# Mutating an antibody Fv against an E2F/DP winged-helix protein

The target was an E2F/DP family winged-helix DNA-binding domain-containing protein from Otomorpha.

Target sequence: THTHTTEPHFAWHYRCDVSLWKLTKRFMELFCMAPDGILDLKEATQKLGTHKRRVYDITNVLFGIDVIQKESANKIKWS

Starting Fv, numbered sequentially along each chain: VH: QVQLQQSGPGLVKPSQTLSLTCTVAGGSISNRNYHWSWIRQPAGKGLEWIGRILILGFAAYNPSLKSRVTISVDTSKNQFSLRLSSVTAEDTAVYYCARDLHVRGSSRDAIDVWGKGTTVTVSS VL: AIRMTQSPSSLSASVGDRVTITCQASQDIKKHVNWYQQKPGKAPKLLIYVASNLHTGVPSRFSGSGFGTDFTFTISSLQPEDIATYYCQQSFIMLFTFGQGTKLEIK

Backbone model:
Amino acid sequence: THTHTTEPHFAWHYRCDVSLWKLTKRFMELFCMAPDGILDLKEATQKLGTHKRRVYDITNVLFGIDVIQKESANKIKWS
Amino acid sequence: QVQLQQSGPGLVKPSQTLSLTCTVAGGSISNRNYHWSWIRQPAGKGLEWIGRILILGFAAYNPSLKSRVTISVDTSKNQFSLRLSSVTAEDTAVYYCARDLHVRGSSRDAIDVWGKGTTVTVSS
Amino acid sequence: AIRMTQSPSSLSASVGDRVTITCQASQDIKKHVNWYQQKPGKAPKLLIYVASNLHTGVPSRFSGSGFGTDFTFTISSLQPEDIATYYCQQSFIMLFTFGQGTKLEIK
Repeated sequence: THTHTTEPHFAWHYRCDVSLWKLTKRFMELFCMAPDGILDLKEATQKLGTHKRRVYDITNVLFGIDVIQKESANKIKWS
Repeated sequence: QVQLQQSGPGLVKPSQTLSLTCTVAGGSISNRNYHWSWIRQPAGKGLEWIGRILILGFAAYNPSLKSRVTISVDTSKNQFSLRLSSVTAEDTAVYYCARDLHVRGSSRDAIDVWGKGTTVTVSS
Repeated sequence: AIRMTQSPSSLSASVGDRVTITCQASQDIKKHVNWYQQKPGKAPKLLIYVASNLHTGVPSRFSGSGFGTDFTFTISSLQPEDIATYYCQQSFIMLFTFGQGTKLEIK
């Protein structure tokens, strides 16, 4: 049975380090405030204080499991 | 015809953790067209959205409650749960679990199925 | 957070009257507002979604309109079973917010 904690079991592949997981959590919090469900990736990179490659690592996983879609250049939308 | 079946204690002592569970009957909690919310309502007062499960265990929470609330899902039991820590008399309310209709590729979200509610009293 | 302010907080009307309730958002939310009905002692139920769309099974006397910050909910001819509290709710961001409610009574 699944635990009652919110930790994903297999959604992020076991290879993700703890730092990327923490960054992903903060990324999702930005999505919660995103107008019309649309997040600007340049703005997200700035707010997270991280390199844009780290943000691409996050969005590649989210694209791969079909929970976000491209809205326009540098903007993604919650599917 | 999905039904939401709520369970959990109706009486909780101050400083303890309120814990409620909602079982989805007649549908799958894993259906991506839906998200799953908790809402509360103190007697004689308005509705207050608590939070909702999105996907992969990520949740969105009401900022005023975020430090004390956890919403989780157990897909094997087709259930989602609410934990609210450090309760006070101000947390006395009817608690509803609910289904949010989310059309994939659309920004349309609406709460289309509600549980019957659980009255929770926080009393010393 | 996006605040939703309803007006009036309560009203009384006669059967057959046209009833109007308004909801104002603290920022532009386009058409992302829903309306709910809650009868005494019952859970709320969805009436209108995305400002103007009637939910399945909802009588045609109920309607909604608006865009931006100002939204209107209307009952074209009030019926005795419409005694309830009505709530608006924004879904423009993932952090939902309800209005404070409008209590409707029959004279």

Every structure and outcome here came from prediction, and none was measured.

## Heavy Ser107 to Asn, light Phe92 to Gln

The binder with heavy Ser107 to Asn and light Phe92 to Gln was a stronger predicted hit than the starting design. In CDR-H3, Asn107 exchanged serine's hydrogen bond to target Asp36 for one to the Trp78 backbone, and nearby heavy Gly105 gained a backbone bond to target Lys77. In CDR-L3, Gln92 kept the contact with target Pro35 and the backbone bond to Asp36, but no longer packed against that aspartate. Neither mutation could be credited alone, and both were carried into the new parent.

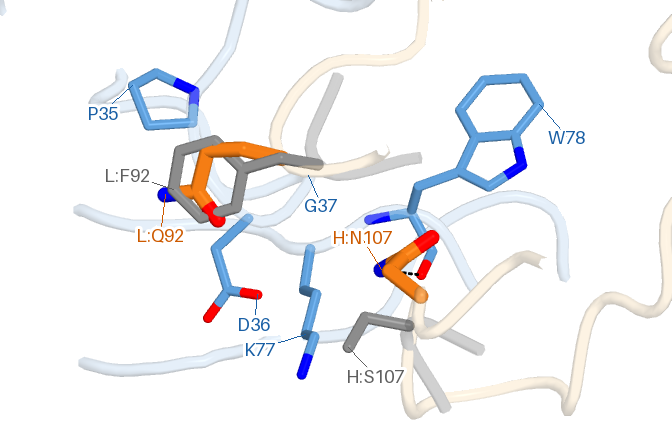
Light Phe92 to Gln and heavy Ser107 to Asn, with old side chains gray, new ones orange, and target residues including Pro35, Asp36 and Trp78 blue. Only one of the repeated predictions is pictured each time, with dashes for its possible hydrogen bonds; a bond that most other predictions lack is treated as absent in the text.

## Heavy Ala60 to Ser

In the heavy Ala60 to Ser variant, predicted recognition of the target was poorer than in the parent. This CDR-H2 alanine had only grazed target Cys32. Serine made fuller contact, and light Leu95 gained a backbone bond to the same cysteine. The cost of partly burying a hydroxyl may have outweighed those gains.

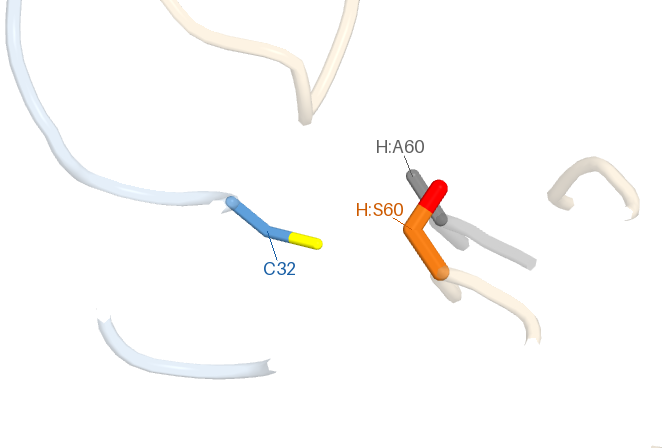
Heavy Ala60 to Ser beside target Cys32.

## Heavy Phe58 to Arg, heavy Ala59 to Leu

Mutating heavy Phe58 to Arg and Ala59 to Leu severely compromised predicted affinity. In the parent's CDR-H2, Phe58 rested on target Met28 and Ala59 brushed Cys32. The variant could not be placed reliably, so its contacts were unknown. Either a charge on a hydrophobic surface or extra bulk beside it could have been responsible.

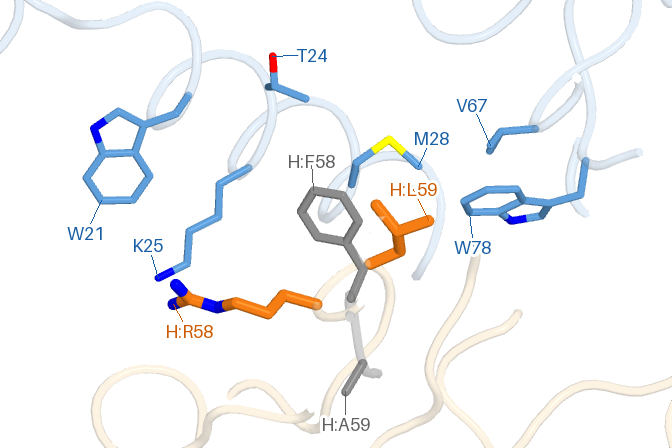
Heavy Phe58 to Arg and Ala59 to Leu, with target Trp21, Met28 and Trp78.

## Heavy Asn107 to Gly, light Gln92 to Tyr

With heavy Asn107 to Gly and light Gln92 to Tyr, the binder was a weaker predicted hit than the parent. Glycine lost the bond to the target Trp78 backbone and made no lasting contact, while tyrosine added packing against target Asp36. A more flexible CDR-H3 was a plausible cause, though the two effects were not separated.

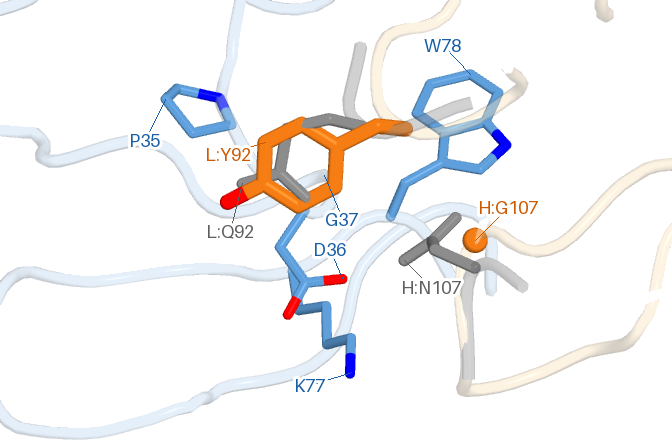
Light Gln92 to Tyr and heavy Asn107 to Gly, with target Pro35, Asp36 and Trp78.

## Heavy Asn107 to Tyr

In the heavy Asn107 to Tyr variant, computed recognition was about equal to the parent's. The ring lay against target Asp36 and Gly37, and this packing apparently made up for the lost hydrogen bond to Trp78. The parent kept Asn107.

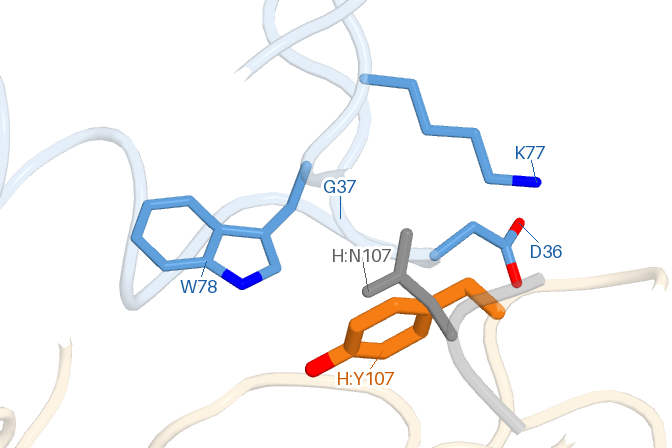
Heavy Asn107 to Tyr among target Asp36, Gly37, Lys77 and Trp78.

## Heavy Ile55 to Leu, light Leu95 to Phe

The heavy Ile55 to Leu and light Leu95 to Phe mutations lowered predicted affinity. Ile55 in CDR-H2 had fitted against target Val67 and Trp78, whereas leucine scarcely reached Val67. Phe95 in CDR-L3 kept the contact with target Cys32 and added Met33. Isoleucine's branching may have suited its site better, but the larger ring could also have carried a cost.

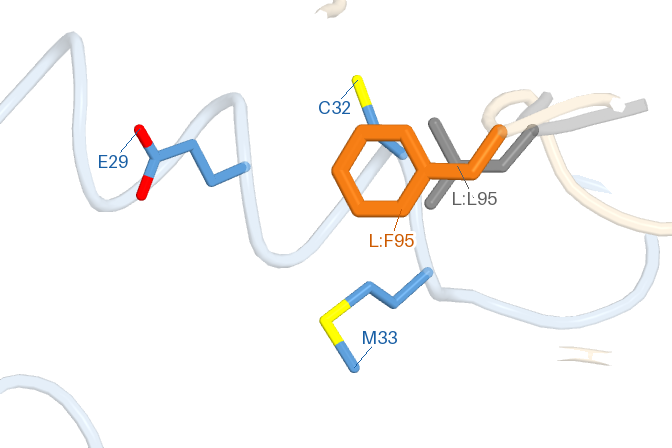
Light Leu95 to Phe near target Glu29, Cys32 and Met33.

## Heavy Arg32 to Tyr, heavy Asn107 to Thr

The binder carrying heavy Arg32 to Tyr and Asn107 to Thr was modelled as a weaker hit than the parent. Arg32 in CDR-H1 had hydrogen-bonded to the backbone of target Ile65 and Asp66, and tyrosine found no stable partner. Thr107 left target Trp78 to bond with and pack against Asp36. The loss at position 32 looked the likelier cause, although it was not isolated.

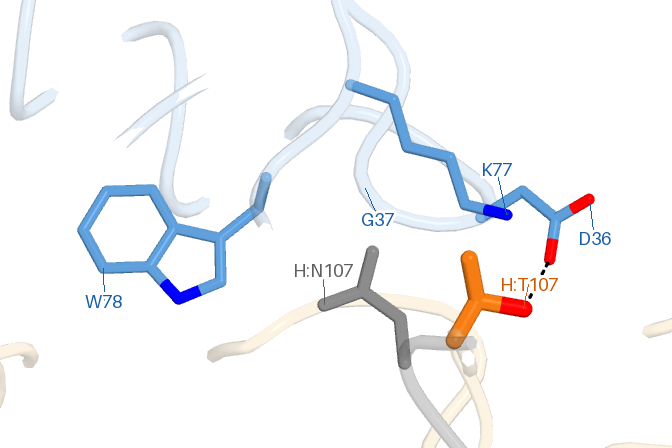
Heavy Asn107 to Thr with target Asp36, Gly37, Lys77 and Trp78.

## Heavy Gly105 to Asp, heavy Ser106 to Ile

With heavy Gly105 to Asp and Ser106 to Ile, predicted recognition fell below the parent's. Gly105 had bonded through its backbone to target Lys77, and Ser106 had skimmed Asp36 and Lys77. Neither replacement held a contact. Glycine may have permitted a CDR-H3 conformation that the bulkier pair could not adopt.

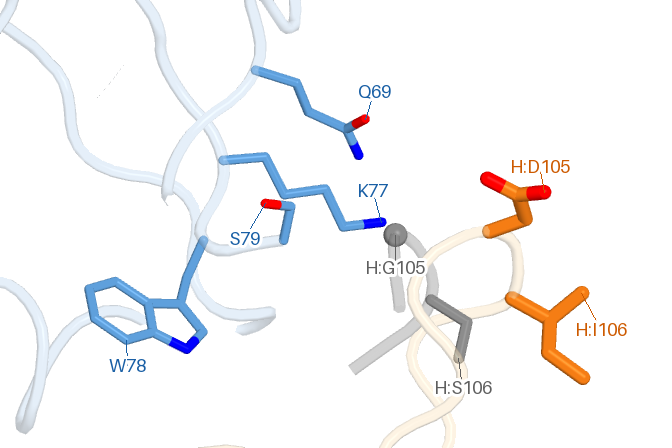
Heavy Gly105 to Asp and Ser106 to Ile near target Gln69, Lys77, Trp78 and Ser79.

## Heavy Asn107 to Gln, light Leu95 to Asp

Changing heavy Asn107 to Gln and light Leu95 to Asp sharply reduced computed affinity. Gln107 gave up the bond to target Trp78 and leaned on Asp36. Position 95 shifted from target Cys32 to Met33, and heavy Ile55 lost its contact with target Trp78. A carboxylate against a largely nonpolar patch was probably costly, though glutamine may have contributed.

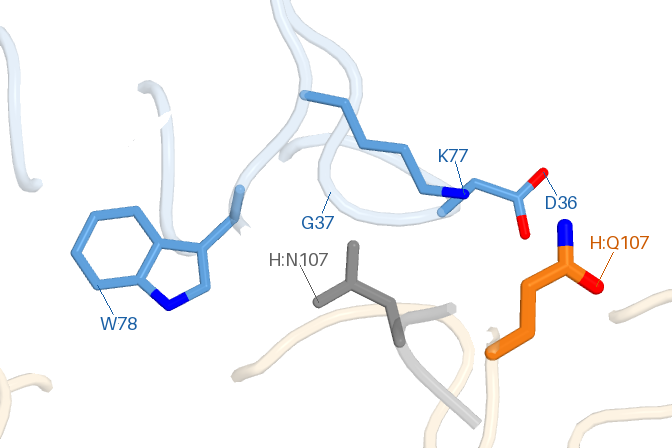
Heavy Asn107 to Gln with target Asp36, Gly37, Lys77 and Trp78.

## Heavy Leu54 to Gly

The binder with heavy Leu54 to Gly was a far weaker predicted hit than the parent. This CDR-H2 leucine had sat against target Trp78, and without it no dependable binding pose emerged. Removing the side chain probably took away important hydrophobic packing and may also have loosened the loop.

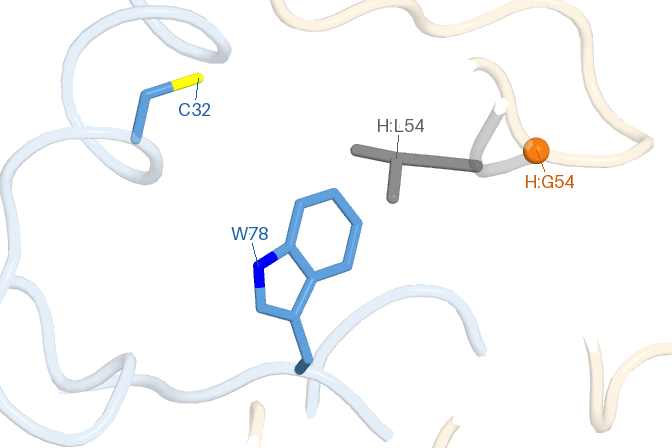
Heavy Leu54 to Gly with target Cys32 and Trp78.

## Light Met94 to Lys

In the light Met94 to Lys variant, predicted recognition improved over the parent. Lysine preserved this CDR-L3 position's backbone bond to target Cys32 and its packing against Cys32 and Trp78, but lost Phe31. Heavy Phe58 regained target Thr24, while heavy Ile55 lost target Trp78. Lysine's methylenes can stand in for much of a methionine, but no new salt bridge appeared, and the contacts did not explain the gain. This variant became the parent.

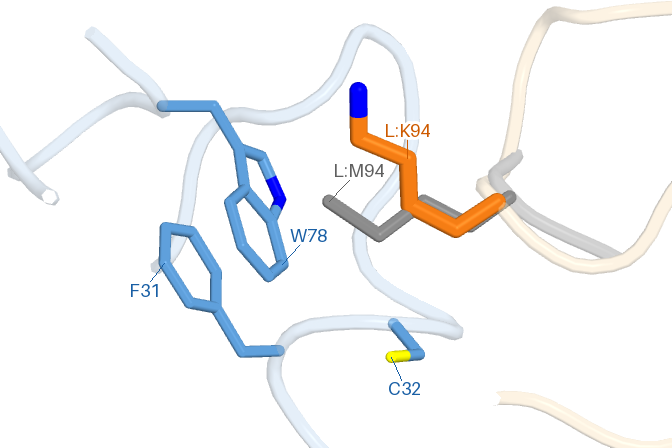
Light Met94 to Lys beside target Phe31, Cys32 and Trp78.

## Light Lys30 to Arg, light Lys94 to Met

The light Lys30 to Arg and Lys94 to Met mutations compromised predicted affinity. Arg30 in CDR-L1 retained the packing and salt bridge with target Asp36, and Met94 recovered target Phe31. Light Gln92 stopped packing against Asp36. The decline fitted the preference just seen for Lys94, leaving arginine's own effect unknown.

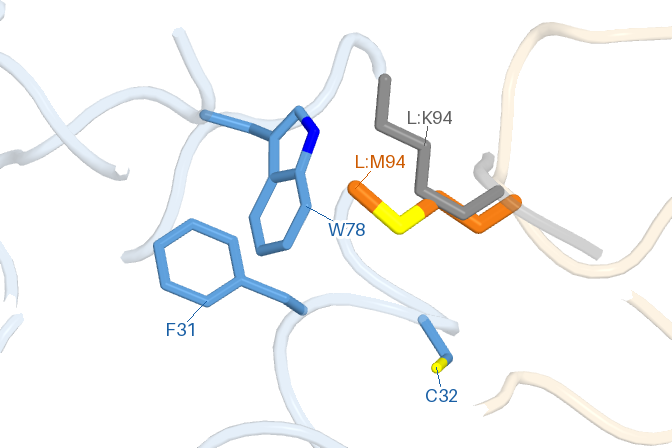
Light Lys94 to Met beside target Phe31, Cys32 and Trp78.

## Heavy Phe58 to Leu, light Gln92 to Lys

With heavy Phe58 to Leu and light Gln92 to Lys, the binder was a much weaker computed hit than the parent. Phe58 had spanned target Trp21, Thr24, Lys25 and Met28 along a helix, whereas leucine reached only Trp21 and Met28. Lys92 still touched target Asp36, but lost the backbone bond to it and the contact with Pro35. Either set of losses could have mattered.

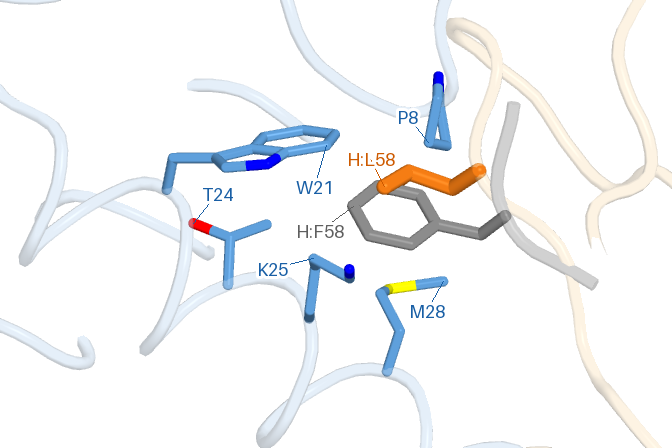
Heavy Phe58 to Leu with target Trp21, Thr24, Lys25 and Met28.

## Heavy Ala110 to Trp, light Gln92 to Tyr

In the variant with heavy Ala110 to Trp and light Gln92 to Tyr, modelled recognition was better than the parent's. Tyr92 made the same contacts as glutamine, lying against target Pro35 and Asp36 with the backbone bond intact. Position 110 in CDR-H3 had no persistent target contact before or after. The contacts therefore left the gain unexplained, though tryptophan might have braced the loop or tyrosine offered a broader surface. Both mutations passed into the parent.

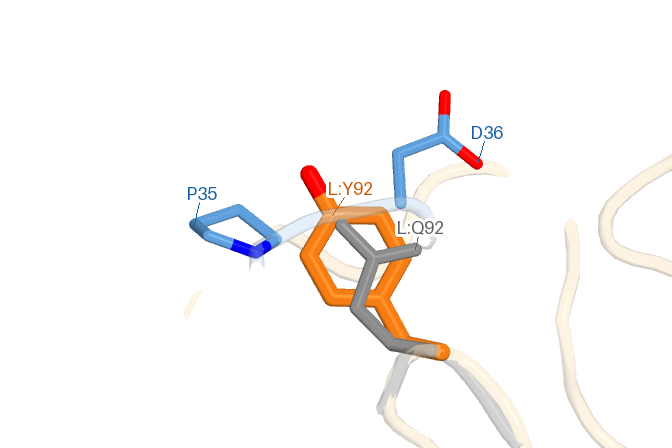
Light Gln92 to Tyr against target Pro35 and Asp36.

## Heavy Leu56 to Glu, heavy Trp110 to Asn

Mutating heavy Leu56 to Glu and Trp110 to Asn weakened predicted affinity. Position 56 in CDR-H2 moved from target Ile65 to Val67, which heavy Ile55 no longer touched. Asn110, like tryptophan, did not engage the target. A charge among aliphatic side chains and a loss of internal loop support were both possible causes.

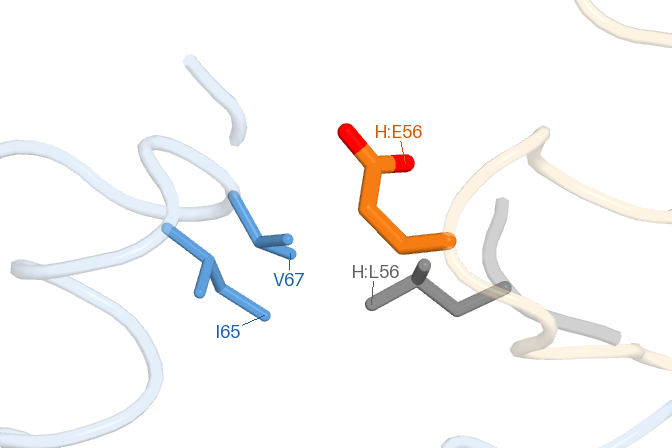
Heavy Leu56 to Glu near target Ile65 and Val67.

## Heavy Phe58 to His, light Lys94 to Arg

The binder with heavy Phe58 to His and light Lys94 to Arg was predicted to be a far weaker hit than the parent. Histidine held target Met28 but lost Trp21. Arg94 reproduced lysine's contacts, although neighbouring light Leu95 came away from target Cys32. Suspicion fell on the smaller, more polar ring, without clearing the arginine.

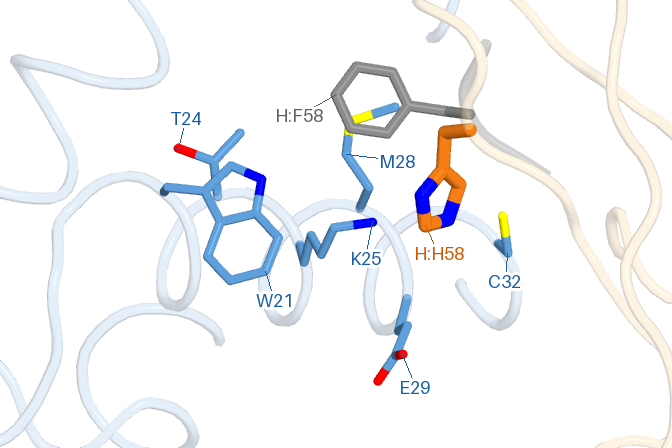
Heavy Phe58 to His with target Trp21, Thr24, Lys25 and Met28.

## Light Tyr92 to Lys

In the light Tyr92 to Lys variant, predicted recognition was far poorer than in the parent. Lysine kept tyrosine's contacts and even added a salt bridge to target Asp36, while heavy Asn107 lost a hydrogen bond to that residue. Light Lys30 and His32 already engaged Asp36, so another cation may have crowded the network and cost more to desolvate than it returned.

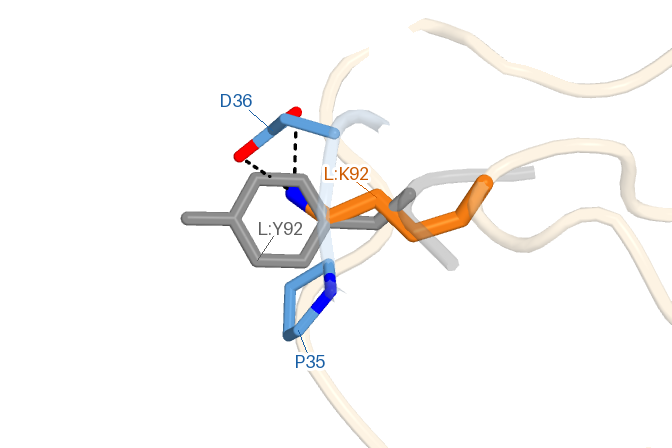
Light Tyr92 to Lys against target Pro35 and Asp36.

## Heavy Arg32 to Lys

The heavy Arg32 to Lys mutation left predicted affinity about unchanged. Lysine only brushed target Ile65 and Asp66, where arginine had bonded to the backbone. Those bonds thus seemed dispensable, perhaps because a positive charge remained near Asp66. The parent kept Arg32.

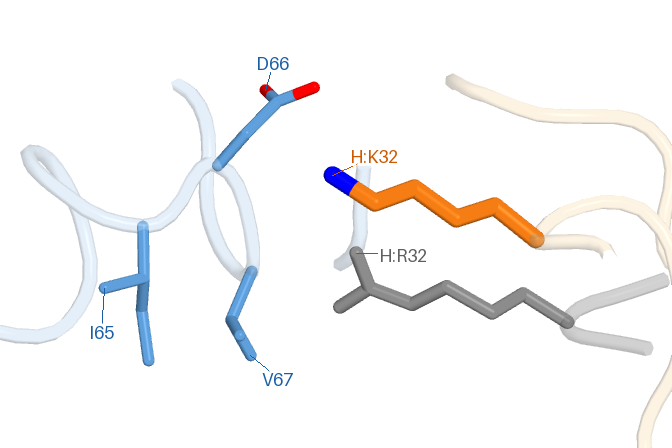
Heavy Arg32 to Lys near target Ile65, Asp66 and Val67.

## The final design and what the target favored

The best design carried heavy Ser107 to Asn, heavy Ala110 to Trp, light Phe92 to Tyr and light Met94 to Lys. It was predicted to bind far better than the starting Fv, with a confidently modelled interface.

Final sequence: VH: QVQLQQSGPGLVKPSQTLSLTCTVAGGSISNRNYHWSWIRQPAGKGLEWIGRILILGFAAYNPSLKSRVTISVDTSKNQFSLRLSSVTAEDTAVYYCARDLHVRGSNRDWIDVWGKGTTVTVSS VL: AIRMTQSPSSLSASVGDRVTITCQASQDIKKHVNWYQQKPGKAPKLLIYVASNLHTGVPSRFSGSGFGTDFTFTISSLQPEDIATYYCQQSYIKLFTFGQGTKLEIK

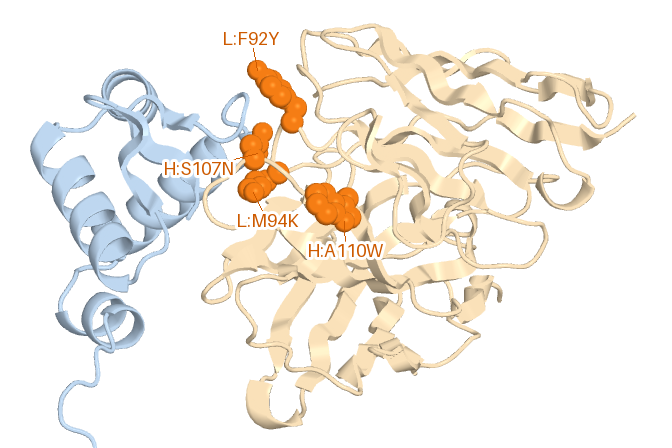
The whole final complex, with the target pale blue, the binder pale orange and the side chains changed from the start as orange spheres.

The predictions favored a hydrophobic CDR-H2, with heavy Leu54 on target Trp78, Ile55 on Val67, Leu56 on Ile65, Phe58 on Trp21 and Met28, and a small Ala60 at Cys32. Only Leu54 and Ala60 were tested alone, but every variant that replaced Phe58 fared far worse. CDR-L3 extended this surface, with light Lys94 preferred over methionine at target Cys32 and Trp78, and nonpolar light Leu95 against target Cys32 and Met33.

The main polar site was target Asp36, held in the final model by light Lys30, His32 and Tyr92 and by heavy Asn107. An uncharged residue was favored at light 92, and heavy 107 accepted asparagine or tyrosine. Heavy 32 accepted either arginine or lysine near target Asp66, and heavy Gly105 supplied a backbone bond to target Lys77. Salt bridges from heavy Lys66 to target Glu29 and heavy Arg104 to target Asp66 went untested, and any benefit of heavy Trp110 appeared indirect.

The predictions argued against stripping the side chain from heavy 54, adding a hydroxyl at heavy 60, or placing lysine at light 92, even though it could form a salt bridge. Less directly, paired mutations argued against charges at heavy 56, heavy 58 and light 95, and against added bulk at heavy 105 and 106.